# Side-chain swaps in a minibinder against a Thermoleophilia monooxygenase

The target was antibiotic biosynthesis monooxygenase from Thermoleophilia.

Target sequence: MAETVVVAVFNTKEGKEEALAEGLRNATEQTHKEEGCLLYALHRDVQEPTRFALIERWRSREDLDAHLQQPYITALGEIAGEILADPPQVHIMEPAPAGDAAKGALSGS

Starting binder: MLSEKEKEEIKEILLPLALKINKEGSEEAKKEFIEIVKKYKNNPNVSDEEIKRYVDQLAVAPKAFIDFMVDWIIDKPIKGQ

The predicted pose of the binder on its target:
Amino acid sequence: MAETVVVAVFNTKEGKEEALAEGLRNATEQTHKEEGCLLYALHRDVQEPTRFALIERWRSREDLDAHLQQPYITALGEIAGEILADPPQVHIMEPAPAGDAAKGALSGS
Amino acid sequence: MLSEKEKEEIKEILLPLALKINKEGSEEAKKEFIEIVKKYKNNPNVSDEEIKRYVDQLAVAPKAFIDFMVDWIIDKPIKGQ
């Protein structure tokens, strides 16, 4: 029950949007194969094309930590200097439930 | 303004601390990292809070991003308040 939620925000250098999109799409496809991944959802900002966000749910903090060591995550780090304008902003969170449970959950409800 | 040689020298000091912060979350290593950045930036208007924001991200980012993040911190002009 103690799921870990992550919100991660990425800002690219101008003109590098599709390079990051491709890298994050590949990381997403691989991450969905991880048993501990409950949600890994890539988003693009509608007004700022250089901004991307991941909204994630992990079965446990240990599963998140294992994910951060995976080779497809390493591959993103290796190209970060060419693509990113600044460090990723990573927020490790826990659910803070409120309101209607179905509408307050990140799952496929 | 730091030269490229100075940036390389500072990175040799900061990168091991950043990796320790990433692996252990050490508050002592964070404090040491901040003090070194303040010393080499030599800007009396630099706030500990601004530097700490970036240093705290070293603890939660994937390890593979640490090299880039340290370079970014070294290169960034840190605005005083």

Every complex described here was modelled, and every outcome is a prediction rather than a measurement.

## Binder helix 3 and the approach to helix 4

The first mutant, R53M+Y54R, matched the starting design in predicted binding. Neither of these helix 3 positions had held a steady contact. M53 still had none, and R54 only grazed the target's D86, P87 and Q89, while binder F65 lost touch with target L84. The starting design remained the baseline.

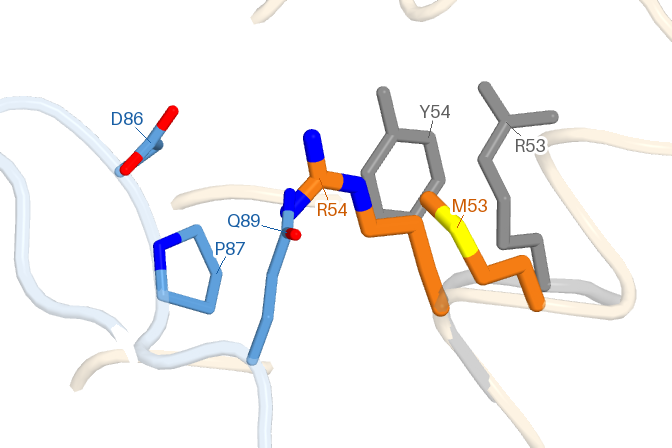
R53M+Y54R near target D86, P87 and Q89, with old side chains gray, new ones orange and target residues blue. Dashes in these pictures mark polar contacts in a single prediction; some don't hold up in repeat predictions, and the text doesn't count them.

Between A64E+F65A and the baseline, the predicted advantage lay heavily with the baseline. In helix 4, A64 had rested on target T74, and F65 on L76, G77, A80, L84 and P88. The mutant could not be placed reliably, plausibly because it removed a ring from a greasy patch and put a charge beside it.

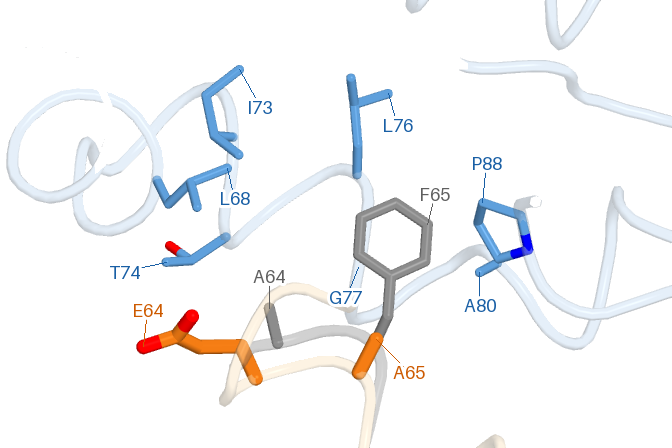
A64E+F65A with target I73, T74, L76, G77, A80 and P88.

Engineering in Q57L+F65L was predicted to give the target a far looser partner. Q57, in helix 3, had lain against the target strand at Q89 and V90 and hydrogen-bonded to the V90 backbone. A leucine side chain cannot make that bond, and it offers less surface than phenylalanine at 65. No dependable complex emerged, and either swap could have been responsible.

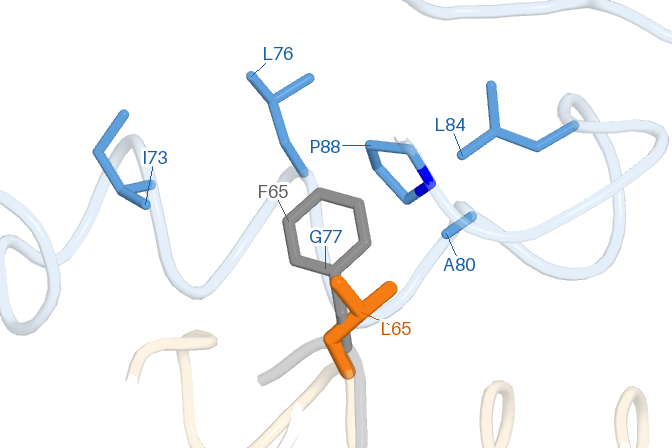
F65L with target I73, L76, G77, A80, L84 and P88.

In the K7A+D56E+P62A mutant, predicted recognition of the target was much poorer, and the binding mode was uncertain. Only P62, in the loop before helix 4, had been in steady contact, resting on target L68 and I73. Proline both packs and stiffens a loop, making its loss the likeliest cause, though the swaps were not separated.

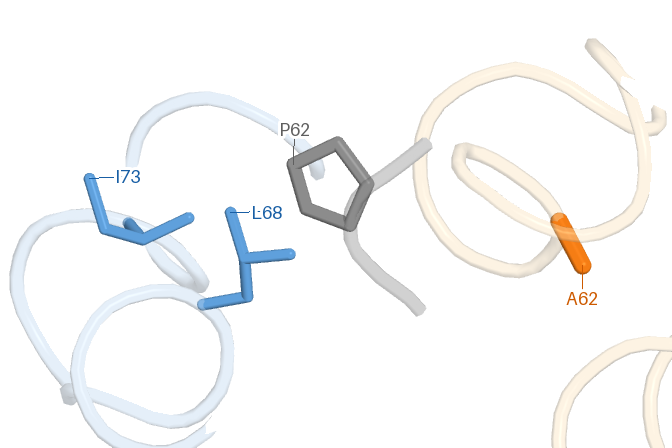
P62A, laid onto the earlier design's pose, with target L68 and I73.

## The target's D86–P88 loop and its surroundings

Set against the baseline, R53M+Y54R+M69S showed superior predicted binding. R54 now packed against target D86, formed a salt bridge with it and hydrogen-bonded to the P87 backbone, a natural role for a positively charged hydrogen-bond donor. M53 brushed Q89, and S69 in helix 4 kept methionine's contact with P87. Only M69S distinguished this mutant from the first, so serine apparently helped the arginine engage, though the contacts did not show how. All three swaps entered the baseline.

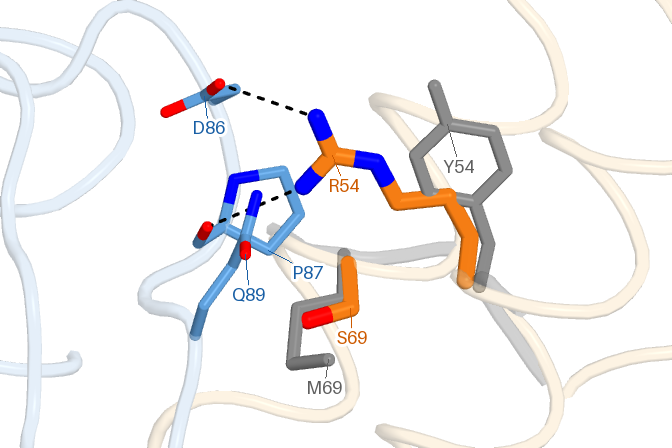
Y54R+M69S with target D86, P87 and Q89.

The verdict on Q57N+P62V+A64L was sharply reduced predicted binding, with no trustworthy placement. Asparagine keeps glutamine's amide but may have been too short to reach the target's V90 backbone. The other swaps altered the residues resting on target L68, I73 and T74, so the cause remained open.

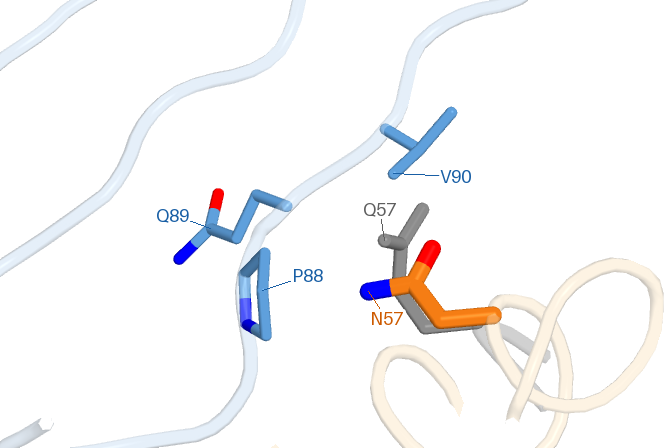
Q57N, laid onto the earlier design's pose, with target P88, Q89 and V90.

The single swap P62F fell far short of the baseline in the prediction. The ring kept target L68 and reached V6, A8 and V90, but gave up I73, and binder R54 lost its salt bridge to D86. A bulky residue in this loop probably shifted the binder's seating, at a cost the new contacts did not repay.

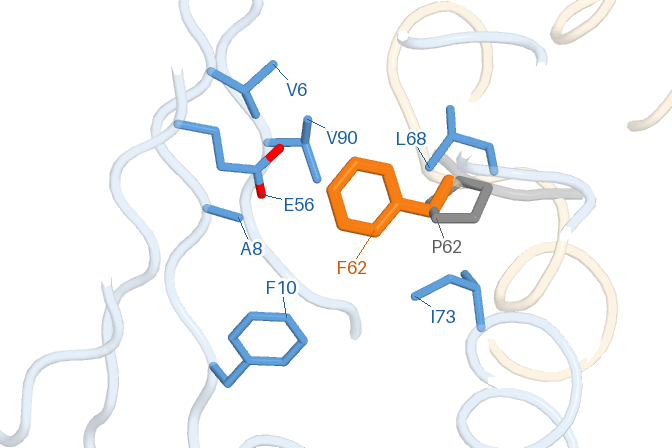
P62F with target V6, A8, L68, I73 and V90.

Comparing F68H+S69A with the baseline gave the baseline a wide predicted lead. F68, in helix 4, had covered target A80, G81, L84, D86 and P87. Histidine kept all but L84, A69 still touched P87, and binder P62 slipped off I73. A smaller, more polar ring may have suited this largely nonpolar surface poorly, although S69A could have contributed.

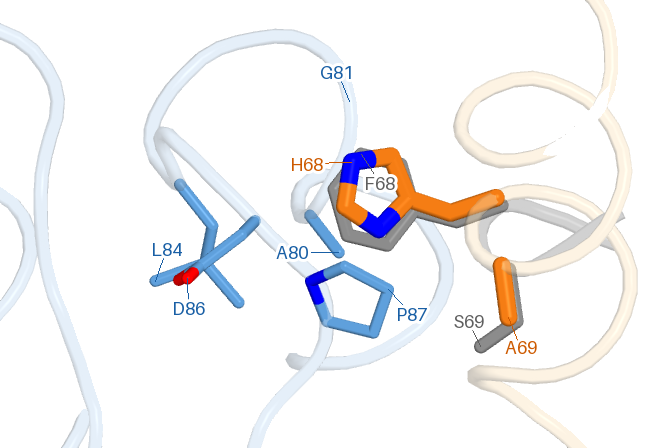
F68H+S69A with target A80, G81, L84, D86 and P87.

With R54L built in, the binder was expected to be a looser partner. Leucine made no steady contact, forfeiting both the salt bridge to target D86 and the hydrogen bond to the P87 backbone. This lone swap supported the idea that arginine's polar tip was doing useful work.

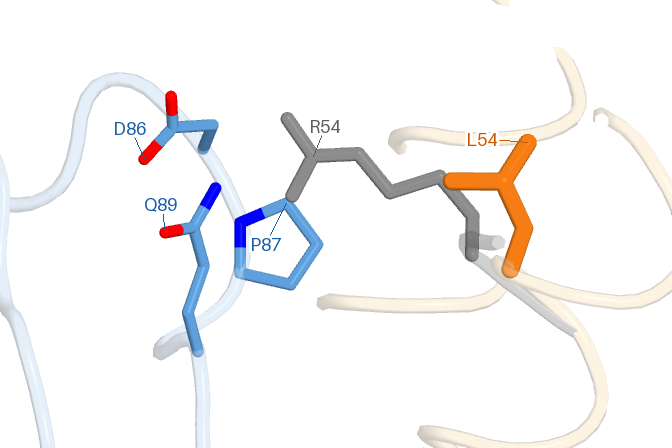
R54L with target D86, P87 and Q89.

For the D56E+S69Y mutant, modelled recognition was far poorer. Position 56 stayed off the target, and tyrosine packed on target P87 as serine had. The contacts did not explain the drop; crowding by the large ring was one possibility.

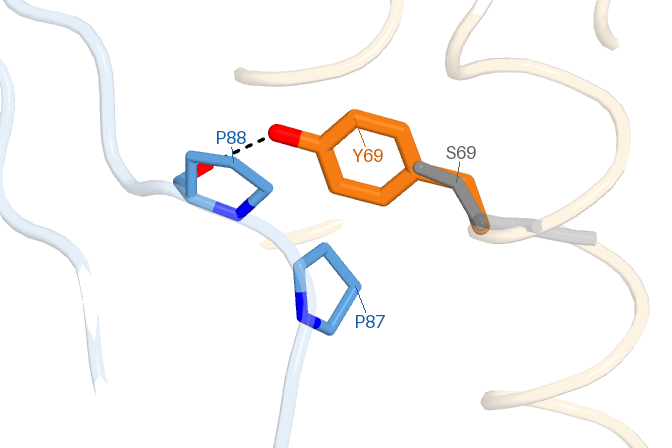
S69Y with target P87 and P88.

When A18G+R54A+Q57G was set against the baseline, its computed binding proved greatly inferior. Positions 54 and 57 both lost their hold, removing the salt bridge to target D86 and the hydrogen bonds to the P87 and V90 backbones. Position 18, in helix 1, had no steady contact before or after, but glycines there and at 57 may also have loosened the helices.

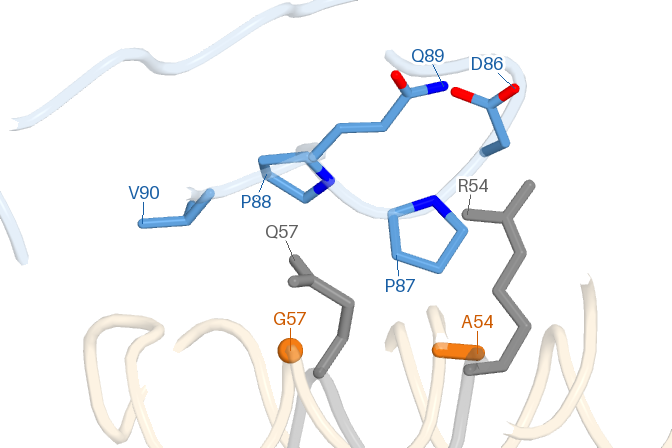
R54A+Q57G with target D86, P87, P88, Q89 and V90.

## Helix 4 and the binder's outer positions

The predicted verdict on Q57E+F65L+F68L was severely reduced binding, with no reliable complex. Glutamate lacks the amide hydrogens that glutamine could offer the target's V90 backbone. The leucines retained hydrophobicity but presumably covered the surface from target L76 to P88 less fully than the rings had.

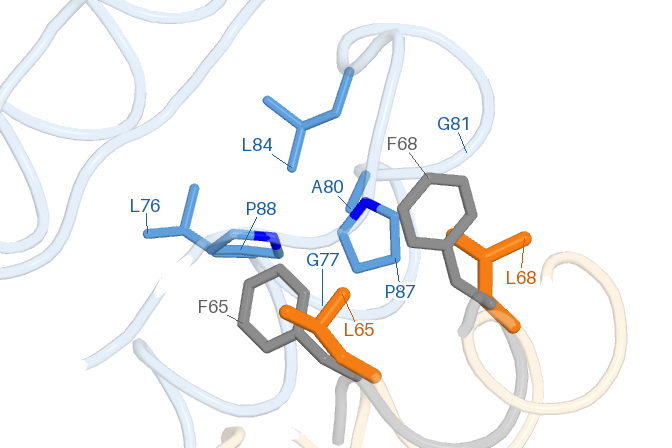
F65L+F68L with target L76, G77, A80, G81, L84, P87 and P88.

The combination M53S+F65M+W72D badly underperformed the baseline in the modelling, and its position on the target was unresolved. M53 had only skimmed target Q89, but W72 in helix 4 had packed on D86 and P87 and hydrogen-bonded to the A85 backbone. Aspartate would lose that donor and bring negative charge near target D86, while flexible methionine replaced the flat ring at 65.

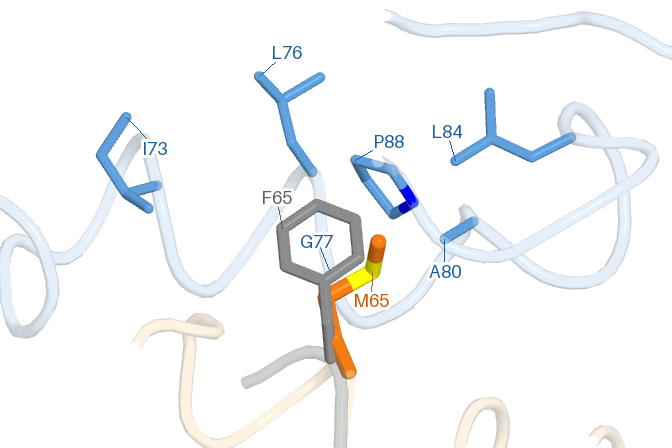
F65M with target I73, L76, G77, A80, L84 and P88.

Between P77F and the baseline, the predicted advantage went to the mutant. Neither residue at this helix 4 position made steady contact with the target, so the interface offered no explanation. Proline disrupts helical hydrogen bonding, and replacing it may have steadied the helix carrying F65, F68 and W72. P77F joined the baseline.

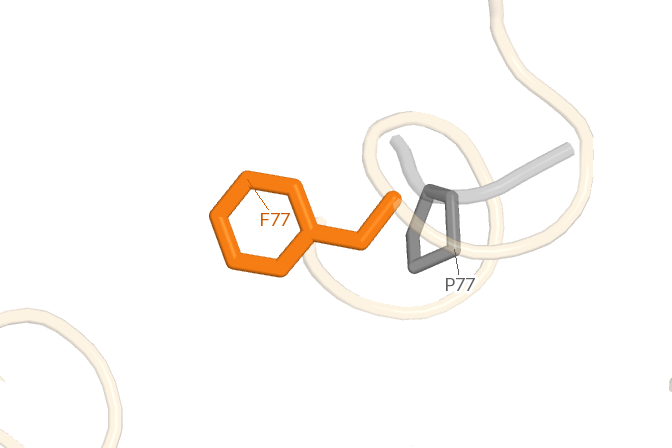
P77F, with no target residue close enough to be drawn.

Introducing A64F+F65Y was predicted to leave the target with a much looser partner. F64 extended from target T74 to I73 and G77, but Y65 lost L76 and L84, keeping G77, A80 and P88. Binder V60 also came off target I92, and P62 off I73. The extra bulk at 64, the hydroxyl at 65, or both may have displaced the neighbouring side chains.

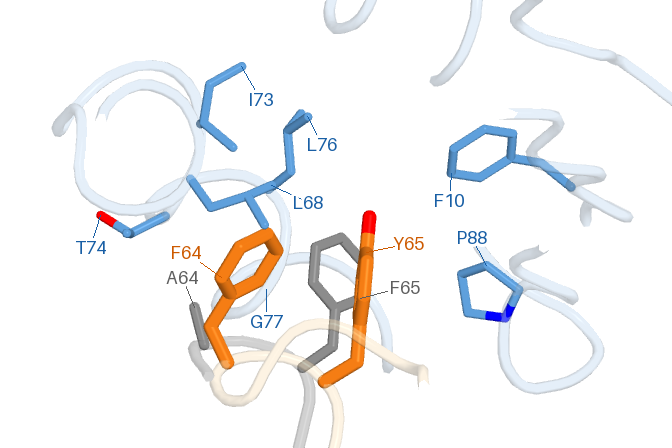
A64F+F65Y with target L68, I73, T74, L76, G77 and P88.

In the Q57N+P62L+F68N mutant, computed recognition was far poorer, and no convincing arrangement was found. The swaps shortened the side chain bonded to target V90, replaced the proline on L68 and I73, and put a small amide where a ring had covered A80 and L84. Any of these could have mattered.

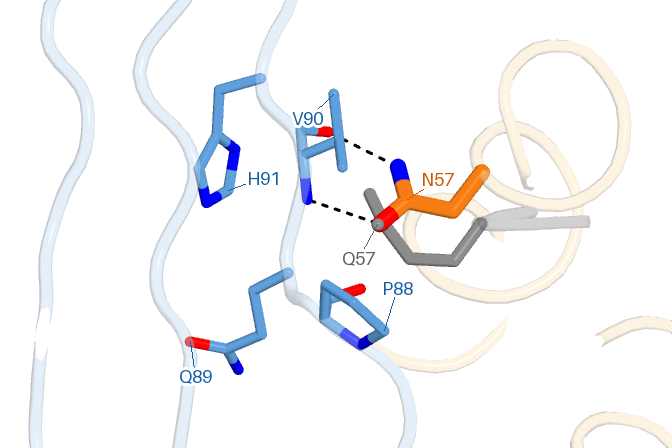
Q57N with target P88, Q89, V90 and H91.

Held up against the baseline, R54K+V60W+F68A had markedly inferior predicted binding and could not be placed with confidence. Lysine kept the charge that suited target D86, though with less hydrogen-bonding capacity. Tryptophan may have been too large where V60, in helix 3, had met target V90 and I92, and alanine removed the ring at 68.

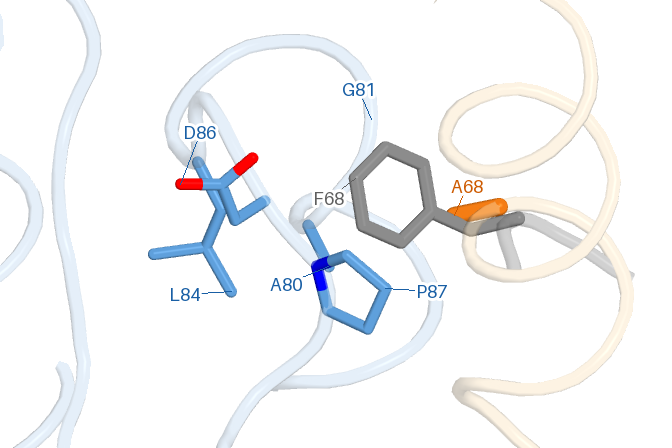
F68A with target A80, G81, L84, D86 and P87.

For F65R, the verdict was a steep fall in predicted binding. Arginine retained target P88 but lost L76, G77, A80 and L84. Binder A64 picked up G77, while R54 stopped packing on D86. As the only swap at 65 tested alone, it was the clearest sign that this nonpolar patch was a poor home for a charged side chain.

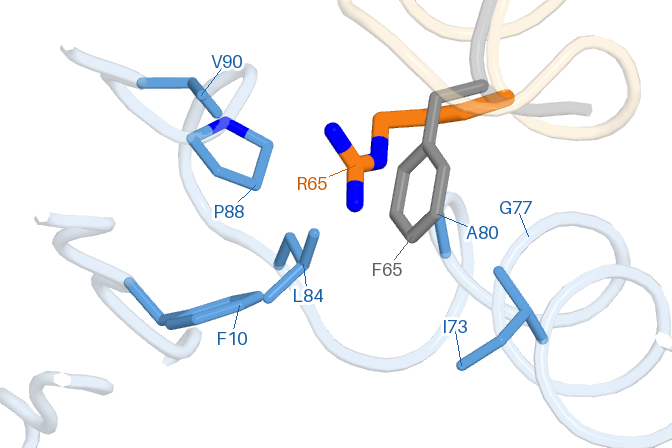
F65R with target I73, G77, A80, L84 and P88.

The pair K7L+K41L outperformed the baseline in predicted binding. Position 7 in helix 1 and position 41 in a loop had no steady target contact before or after. The gain may have come from the binder's own packing or its reduced positive charge, and neither swap could be credited alone. Both were kept.

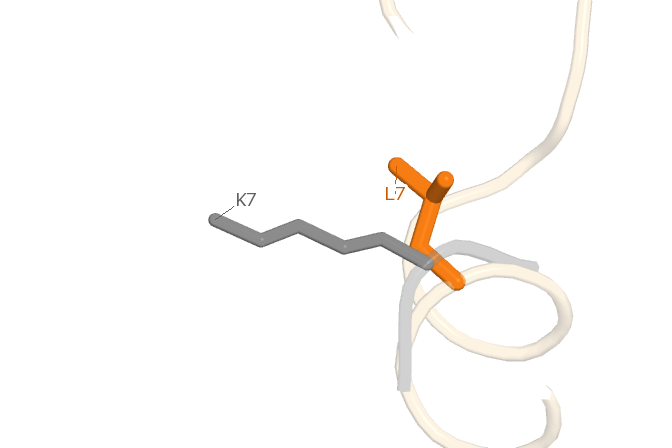
K7L, with no target residue close enough to be drawn.

## The interface as a whole

The best design carried K7L+K41L+R53M+Y54R+M69S+P77F. Its predicted binding was far better than that of the start, and its interface was modelled with confidence.

Final binder: MLSEKELEEIKEILLPLALKINKEGSEEAKKEFIEIVKKYLNNPNVSDEEIKMRVDQLAVAPKAFIDFSVDWIIDKFIKGQ

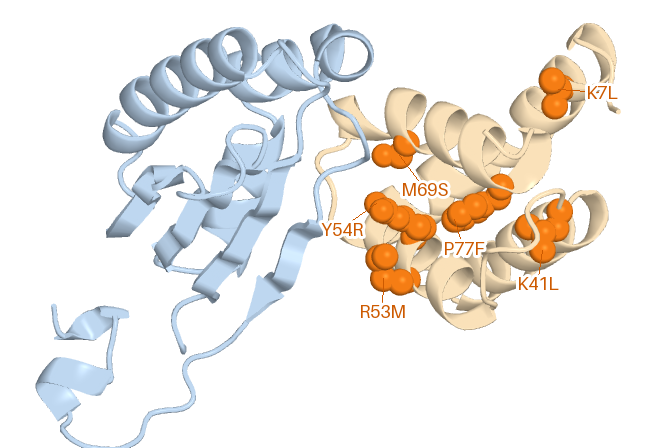
The final complex, with the target pale blue, the binder pale orange and side chains that differ from the start as orange spheres.

The predictions favored phenylalanines at binder positions 65 and 68, covering the target's helix around L76–G81 and the following loop, with W72 bonding to the A85 backbone. They also favored compact nonpolar residues alongside: V60 on target V90 and I92, P62 on L68 and I73, and A64 on T74. The preferred polar anchors were Q57, bonded to the target's V90 backbone, and R54, paired with D86 and the P87 backbone and accompanied by a small serine at 69. Away from the interface, they favored phenylalanine over proline at 77, and the leucines at 7 and 41 as a pair.

Single swaps argued against a positive charge at 65, a bulky ring at 62 and leucine in place of R54. Combined swaps suggested, less firmly, avoiding smaller or more polar replacements for the aromatic residues, substitutes for Q57, and large rings at 60, 64 or 69.